# Mutations in a minibinder against a Phd/YefM family antitoxin

The target was a Phd/YefM family antitoxin from a type II toxin-antitoxin system of Pseudomonadota. Its binding site comprised an exposed strand and the neighbouring helices and loops. All structures were computed, and every change in binding described here was predicted rather than measured.

Target sequence: MSSLTAPAAEHMVTASDLVRHFGLWQERASRAPIYILHRGRPRLVLVSVETMNALCAIPSDPPDRAFLSAEAITATQLLDNVRDIVLLADRETTILASSRTARAHFGQIVTPGAPVDTITPPPSRALLAGAMRRVGNSGIGESLTLPSAARAGRMLALRIEPIGDGTGIFAEDVTP

Starting 64-residue minibinder: SSFYIILDLSEFFDGKLSKEEIKSLINFFLKIVEELSKEYNISFDPEPEKKDKNLRAFAKGSYN

In silico complex, binder last:
Amino acid sequence: MSSLTAPAAEHMVTASDLVRHFGLWQERASRAPIYILHRGRPRLVLVSVETMNALCAIPSDPPDRAFLSAEAITATQLLDNVRDIVLLADRETTILASSRTARAHFGQIVTPGAPVDTITPPPSRALLAGAMRRVGNSGIGESLTLPSAARAGRMLALRIEPIGDGTGIFAEDVTP
Amino acid sequence: SSFYIILDLSEFFDGKLSKEEIKSLINFFLKIVEELSKEYNISFDPEPEKKDKNLRAFAKGSYN
């Protein structure tokens, strides 16, 4: 619970202003944490590496629970009968369910609750996350080919389709 | 020139945030990471160190 002290207004920023003036906000973050507002509330924090190192030195006793739901467990059971690499993700691009073939290819990367963009190496993650966001917002499917994070040298042809409130990702290994 | 963006999930485990609010926050976090990557040629490592607690999500940004 961190509601004891509200941040000063000069240390609060909207996402739009953060992106437009990021150099300014990064410099200010070197002196004090900068709080990023979501729907008017401070929900994210921009910090310097020095501040982060200080925060990591503080012990924490959280429960080690993944973001799992009954729907994710049920969808995983249904996908176990699919031979293809299939991932279901929510609107926030968090994995809800993965097919048995997806788990065989990616291992723990595709555990429900994990971010979906980790299925590709870092240089491609922004492209995948952007495509998923566009599909979720537009309702129009997209295709792209990206390297696999789990198997070096493997290329995956991805189809990203809107499914309910989220997306489905259908992958095929297309390595020559 | 490196920095972090932190999403604190402790309110979810305390029951103060609904499932809808958590989903919205994760999407917001990912959107900011995406826009900064495109606009400033910044690379992000979402979990650069796995020694930290499960109640916080981290993205470490570095300029290329």

In the starting model, Tyr4 and Ile6 of the binder's first strand formed backbone hydrogen bonds with target Val47 and Val45, respectively. The binder's helix ran from target His38 towards target Val19 and Phe22. Each trial mutated the best binder so far, termed the baseline, and was compared with it.

## The helix and the paired strand

In trial 1, the Asn27Lys form of the binder was predicted to grip the target less tightly. Asn27, on the helix, had no persistent target contact, and the variant could not be placed reliably. The contacts therefore did not explain the loss.

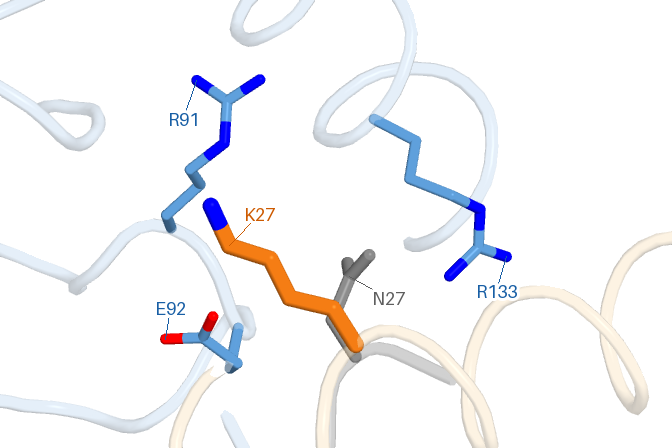
Asn27Lys overlaid on the earlier pose, with the old side chain in gray, the new one in orange and target Arg91, Glu92 and Arg133 in blue. Only one of the repeated predictions is pictured each time, with dashes for its possible hydrogen bonds; the description keeps to bonds found in a majority of the models.

When Ile5Leu and Phe28Ile were introduced in trial 2, predicted binding weakened. Strand residue Ile5 had rested against target Leu44, while helix residue Phe28 had contacted target Ala15, Ile36, Leu37, His38 and Leu44. No dependable pose emerged. Isoleucine may have been too small to replace the ring, although neither mutation was tested alone.

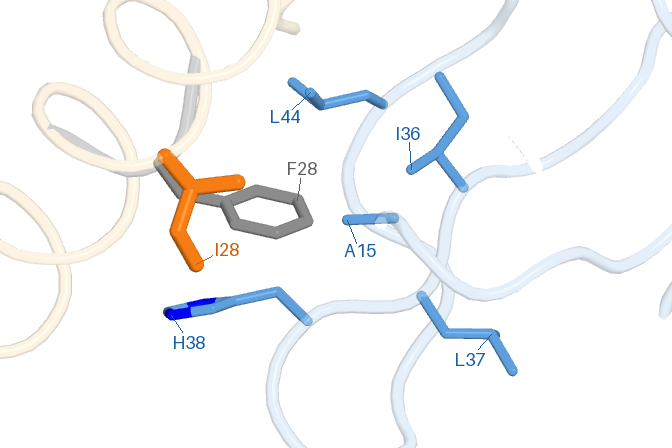
Phe28Ile overlaid on the earlier pose, with target Ala15, Ile36, Leu37, His38 and Leu44.

Trial 3 compared Ile6Gln and Leu30Asn with the baseline, and the prediction was worse. In a shifted pose, Gln6 kept the backbone bond to target Val45 and packed against it, but lost the isoleucine's contacts with target Val47 and Met52. A polar amide probably suited that hydrophobic patch poorly. Helix position 30 made no steady contact in either form, but could also have contributed.

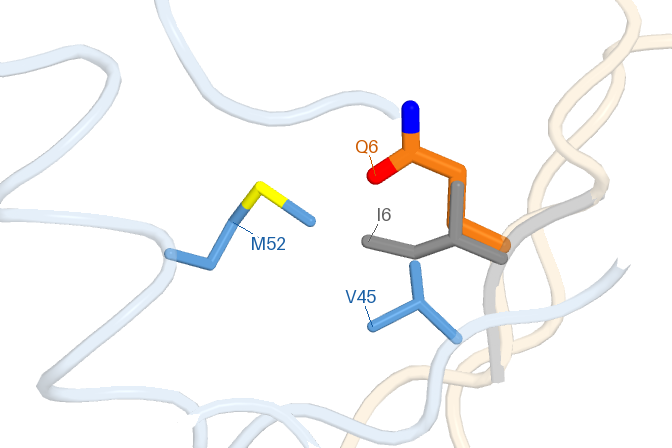
Ile6Gln beside target Val45 and Met52.

Trial 4 examined Tyr4Trp, and the result was a loss in computed binding. Trp4 preserved the backbone bond to target Val47 and the packing against target Val49 and Met52, and added packing on Val47. The pose moved, suggesting that the larger ring fitted only at some cost elsewhere.

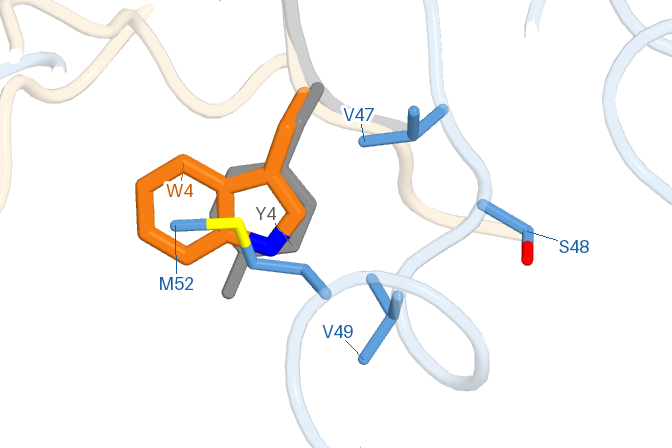
Tyr4Trp with target Val47, Ser48, Val49 and Met52.

In trial 5, the binder bearing Leu25Ala and Pro46Asn was predicted to bind better than the baseline. Shortening helix residue 25 removed its contacts with target His38 and Arg43, while position 46, in the second strand, had no regular partner before or after. As the pose shifted, binder Ile32 reached target Leu44 and binder Ser24 lost its hydrogen bond to target His38. Either reseating the helix or removing a strand proline may have helped. Both mutations were carried forward.

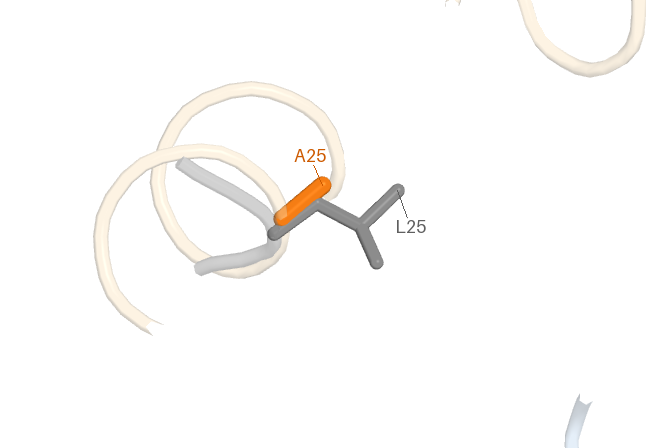
Leu25Ala, with no target residue close enough to be drawn.

Trial 6 considered Ile26Asn with Phe29Ala, which left modelled binding about the same. Helix position 26 made no lasting contact in either form. Ala29 still touched target Leu44, as the phenylalanine had, although binder Ile32 lost that contact in the adjusted pose. The ring thus appeared dispensable in this setting. The baseline was retained.

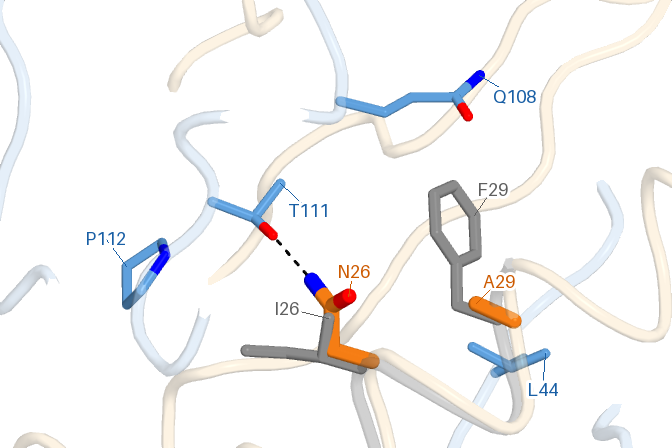
Ile26Asn and Phe29Ala with target Leu44, Gln108, Thr111 and Pro112.

## The start of the helix and the second and third strands

In trial 7, the Ser24Asp and Asn46Ile form was predicted to hold the target more tightly. Ser24 had only grazed target His38 and Arg39, whereas Asp24 formed a hydrogen bond with the former and a salt bridge with the latter. A carboxylate plausibly complemented this basic patch. Ile46 remained without a steady contact, but its preference for strands may also have mattered. Both mutations entered the baseline.

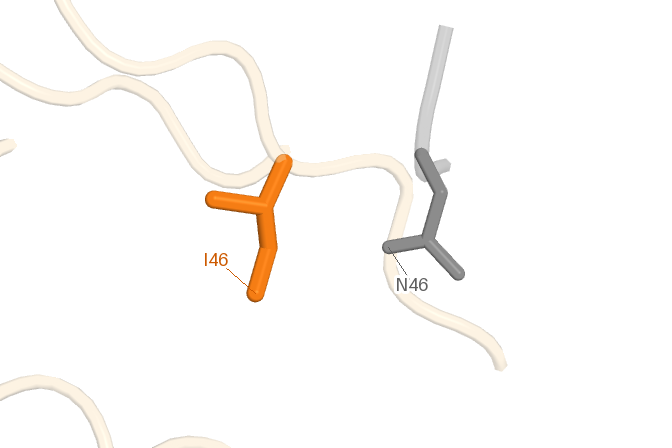
Asn46Ile, with no target residue within drawing range.

With Glu47Leu and Phe58Trp introduced in trial 8, predicted binding stayed about level. Second-strand position 47 engaged no target residue consistently in either form. In the third strand, Trp58 lay against target Met52, a contact that Phe58 lacked in this baseline. This packing came with a different pose and no net benefit, and neither mutation was kept.

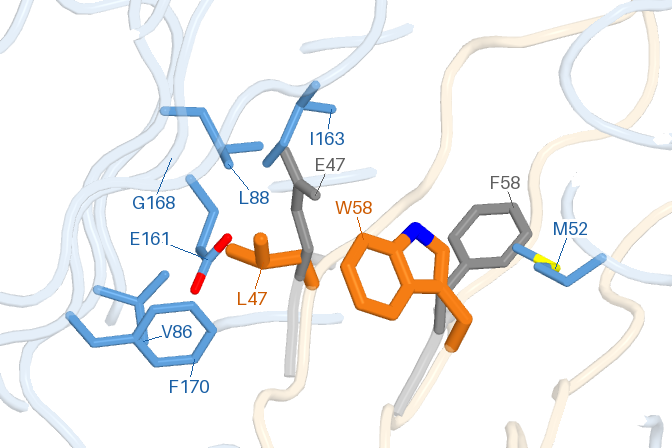
Phe58Trp and Glu47Leu with target residues including Met52, Val86, Leu88 and Phe170.

Against the baseline, Asp24Tyr with Ile42Lys gave a far worse prediction in trial 9. The pair removed both the carboxylate that engaged target His38 and Arg39 and a second-strand isoleucine that leaned on target Phe22. The variant had no reliable pose. Losing the salt bridge and putting a charge at a hydrophobic contact were both plausible causes.

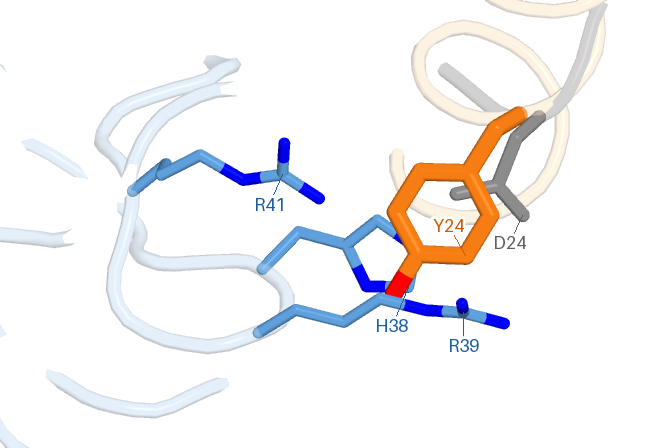
Asp24Tyr overlaid on the earlier pose, with target His38, Arg39 and Arg41.

Trial 10 assessed Phe28Lys with Phe58Glu and returned a loss in predicted binding. Phe28 had nestled among target Ala15, Ile36, Leu37, His38, Arg43 and Leu44, of which Lys28 retained only His38. Position 58 had no stable contact before or after. Binder Ile5 and Ile32 also left target Leu44. New polar links from binder Asp8 and Glu11 to target Arg43 apparently could not make up for the lost packing.

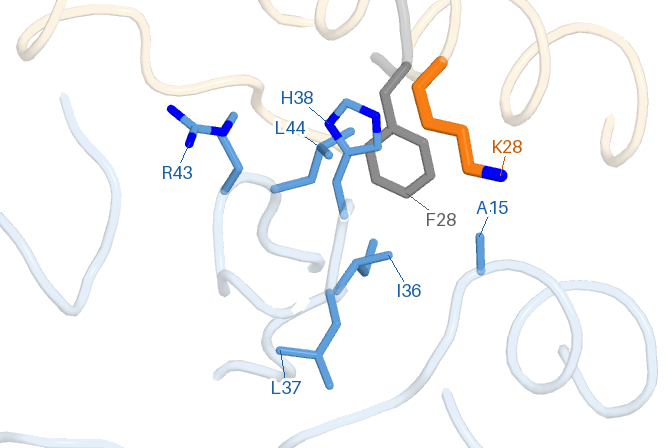
Phe28Lys with target Ala15, Ile36, Leu37, His38, Arg43 and Leu44.

In trial 11, the binder carrying Ile5Tyr and Asp24Leu was predicted to bind far worse than the baseline. It could not be positioned with confidence. Leucine could not reproduce the aspartate's bonds to target His38 and Arg39, and tyrosine may have been too bulky where Ile5 had met target Leu44. The two effects could not be separated.

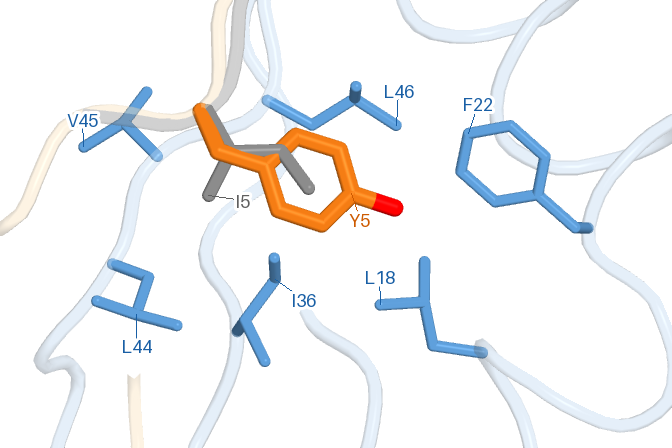
Ile5Tyr overlaid on the earlier pose, with target residues including Leu18, Phe22, Leu44 and Leu46.

Trial 12 considered Phe29Asn with Arg56Phe, which worsened modelled binding. Asn29 maintained contact with target Leu44, and third-strand residue 56 traded a glancing contact with target Ile73 for packing on target Leu78. Binder Asp8 gained contacts with target Tyr35 and Arg43, but binder Phe28 and Ile32 lost target Arg43 and Leu44, respectively. A polar residue on the helix's hydrophobic face may have disturbed its seating.

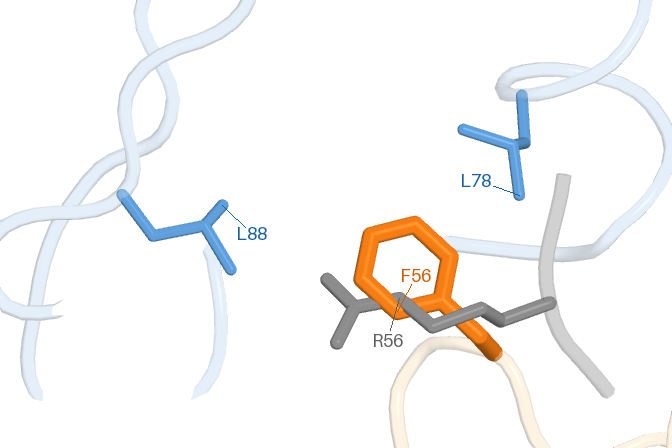
Arg56Phe with target Leu78 and Leu88.

In trial 13, the Glu47Phe form gripped the target more tightly in the prediction. The pose shifted, but neither side chain at this second-strand position made a persistent target contact, so direct contacts did not account for the gain. Leucine here had brought no benefit alongside Phe58Trp, leaving it uncertain whether removing the charge was enough. Glu47Phe was carried forward.

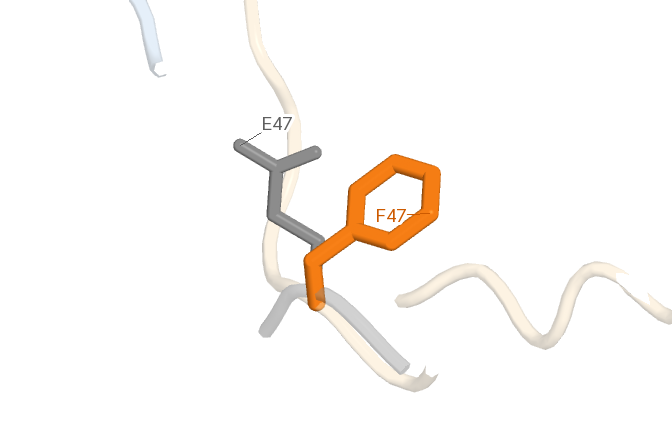
Glu47Phe, with no target residue near enough to be shown.

When Arg56Phe was introduced alone in trial 14, computed binding stayed about the same. Neither residue held a steady target contact in this background. The pose adjusted, adding a hydrogen bond from binder Ser1 to target Gln26 and packing of binder Tyr4 and Leu7 against target Val47 and Arg43, respectively. The mutation was not kept. Its neutrality pointed to Phe29Asn as the likelier liability in trial 12, although the baselines differed.

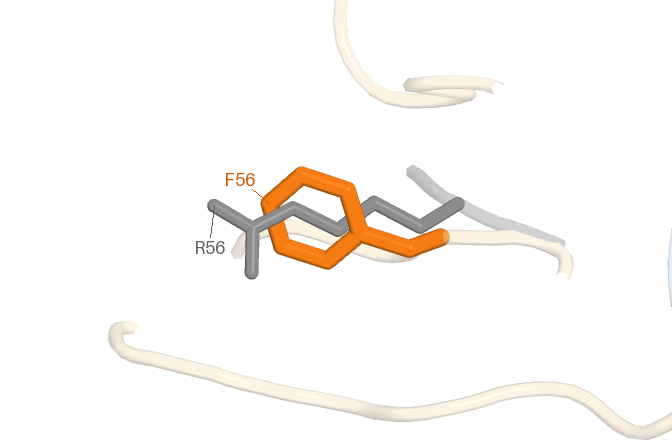
Arg56Phe, with no target residue close enough to appear.

## The hydrophobic face and its margins

Trial 15 set Phe29Met against the baseline, and predicted binding was worse. Phe29 now spanned target Leu44 and Leu78, whereas methionine reached only Leu44. Binder Ile46 picked up target Leu78, and binder Asp45 moved against target Phe170 and near the like charge of target Glu161. Reduced packing or repulsion may have been responsible. Since alanine had been tolerated in trial 6, the ring's value seemed to depend on context.

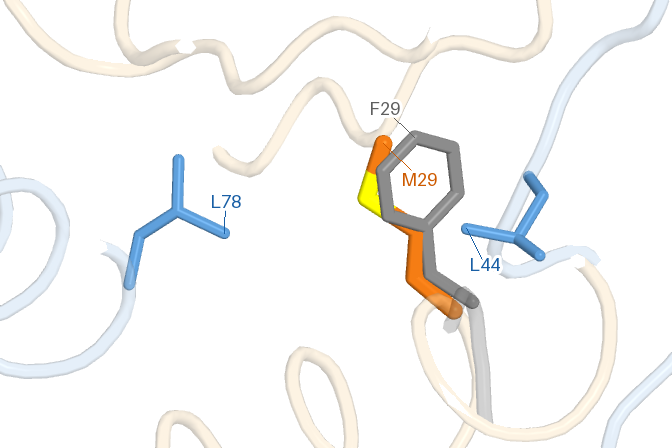
Phe29Met with target Leu44 and Leu78.

Trial 16 examined Asp45Tyr, and the result was a large loss in predicted binding. Asp45, in the second strand, had no regular target partner. Tyr45 packed against target Met52, but the binder adopted a different pose, suggesting that the new contact came at the expense of a better overall arrangement.

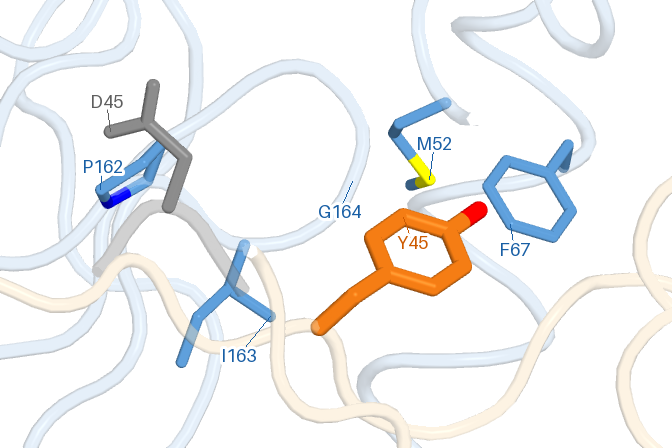
Asp45Tyr with target Met52, Phe67, Pro162, Ile163 and Gly164.

In trial 17, the binder bearing Phe13His was expected to bind about as well as the baseline. Loop residue Phe13 had made no lasting contact, whereas His13 met target Phe67 and binder Phe12 reached target Pro42. Binder Asp45 again approached target Glu161 and Phe170. These peripheral changes may have been minor or have offset one another, and the baseline stood.

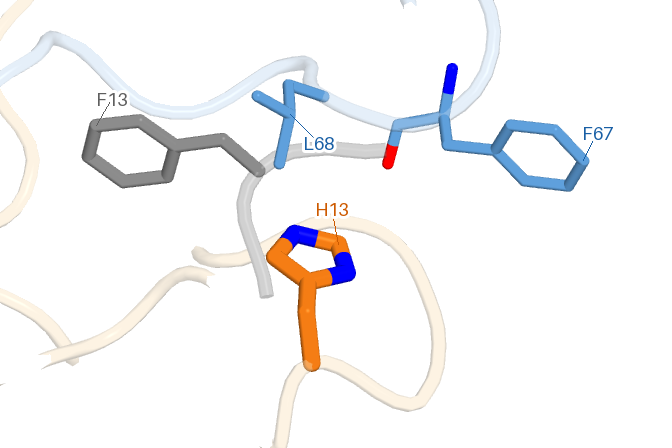
Phe13His with target Phe67 and Leu68.

Trial 18 considered Leu30Pro with Lys51Arg, which weakened modelled binding. Pro30 touched target Ala70, where leucine had had no steady partner, and loop residue 51 lost a marginal contact with target Ile58. Proline lacks the backbone hydrogen needed within a helix, so distortion was a reasonable, though unisolated, explanation.

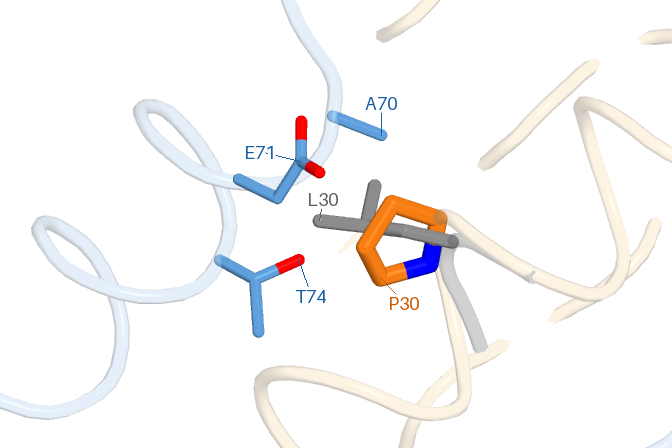
Leu30Pro with target Ala70, Glu71 and Thr74.

In trial 19, the Ile5Ser and Asn27Gln form was predicted to grip the target far less tightly. Ser5 gave up the isoleucine's packing on target Leu44 and only brushed target Val45 and Leu46, while position 27 still had no stable contact. Target Arg43 gained a backbone bond with binder Asp8 but lost contact with binder Phe28. Removal of hydrophobic bulk from the paired strand was the likelier cause, although the loss with Asn27Lys meant that position 27 could not be dismissed.

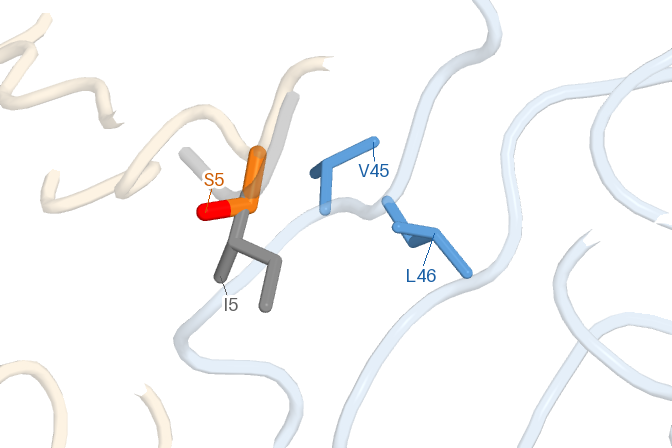
Ile5Ser with target Val45 and Leu46.

## The interface as a whole

The best design was that of trial 13, which differed from the start by Ser24Asp, Leu25Ala, Pro46Ile and Glu47Phe. It was predicted to bind far better than the starting binder, and its interface was modelled with confidence.

Final sequence: SSFYIILDLSEFFDGKLSKEEIKDAINFFLKIVEELSKEYNISFDIFPEKKDKNLRAFAKGSYN

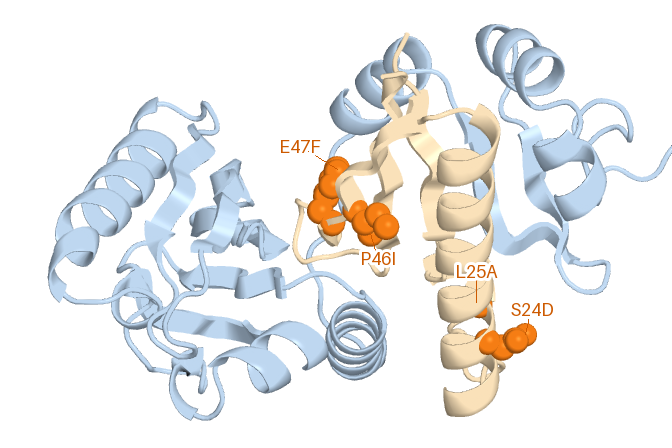
The final complex, with the target in pale blue, the binder in pale orange and side chains that differ from the start as orange spheres.

The predictions favoured a binder that paired its first strand with target Val45 and Val47 and covered the adjacent surface with nonpolar side chains. Binder Tyr4 and Ile6 supplied the pairing, while Ile5, Leu7, Phe28, Phe29 and Ile32 surrounded target Leu44, with the aromatic Phe28 reaching across to target Ala15 and His38. Binder Phe3, Leu36, Tyr40 and Ile42 covered target Phe22, although none was tested individually. Near target His38 and Arg39, the favoured combination was an acidic residue at binder position 24 and a small one at 25. Hydrophobic residues at binder positions 46 and 47 accompanied gains without steady target contacts.

The predictions argued against polar replacements at binder positions 5, 6, 28, 29 and 42, loss of the aspartate at 24, and proline within the helix, though this evidence came from paired mutations. Single mutations disfavoured tryptophan at 4, lysine at 27, methionine at 29 and tyrosine at 45. Preserving the fit around target Leu44 appeared more useful than adding contacts at the margins.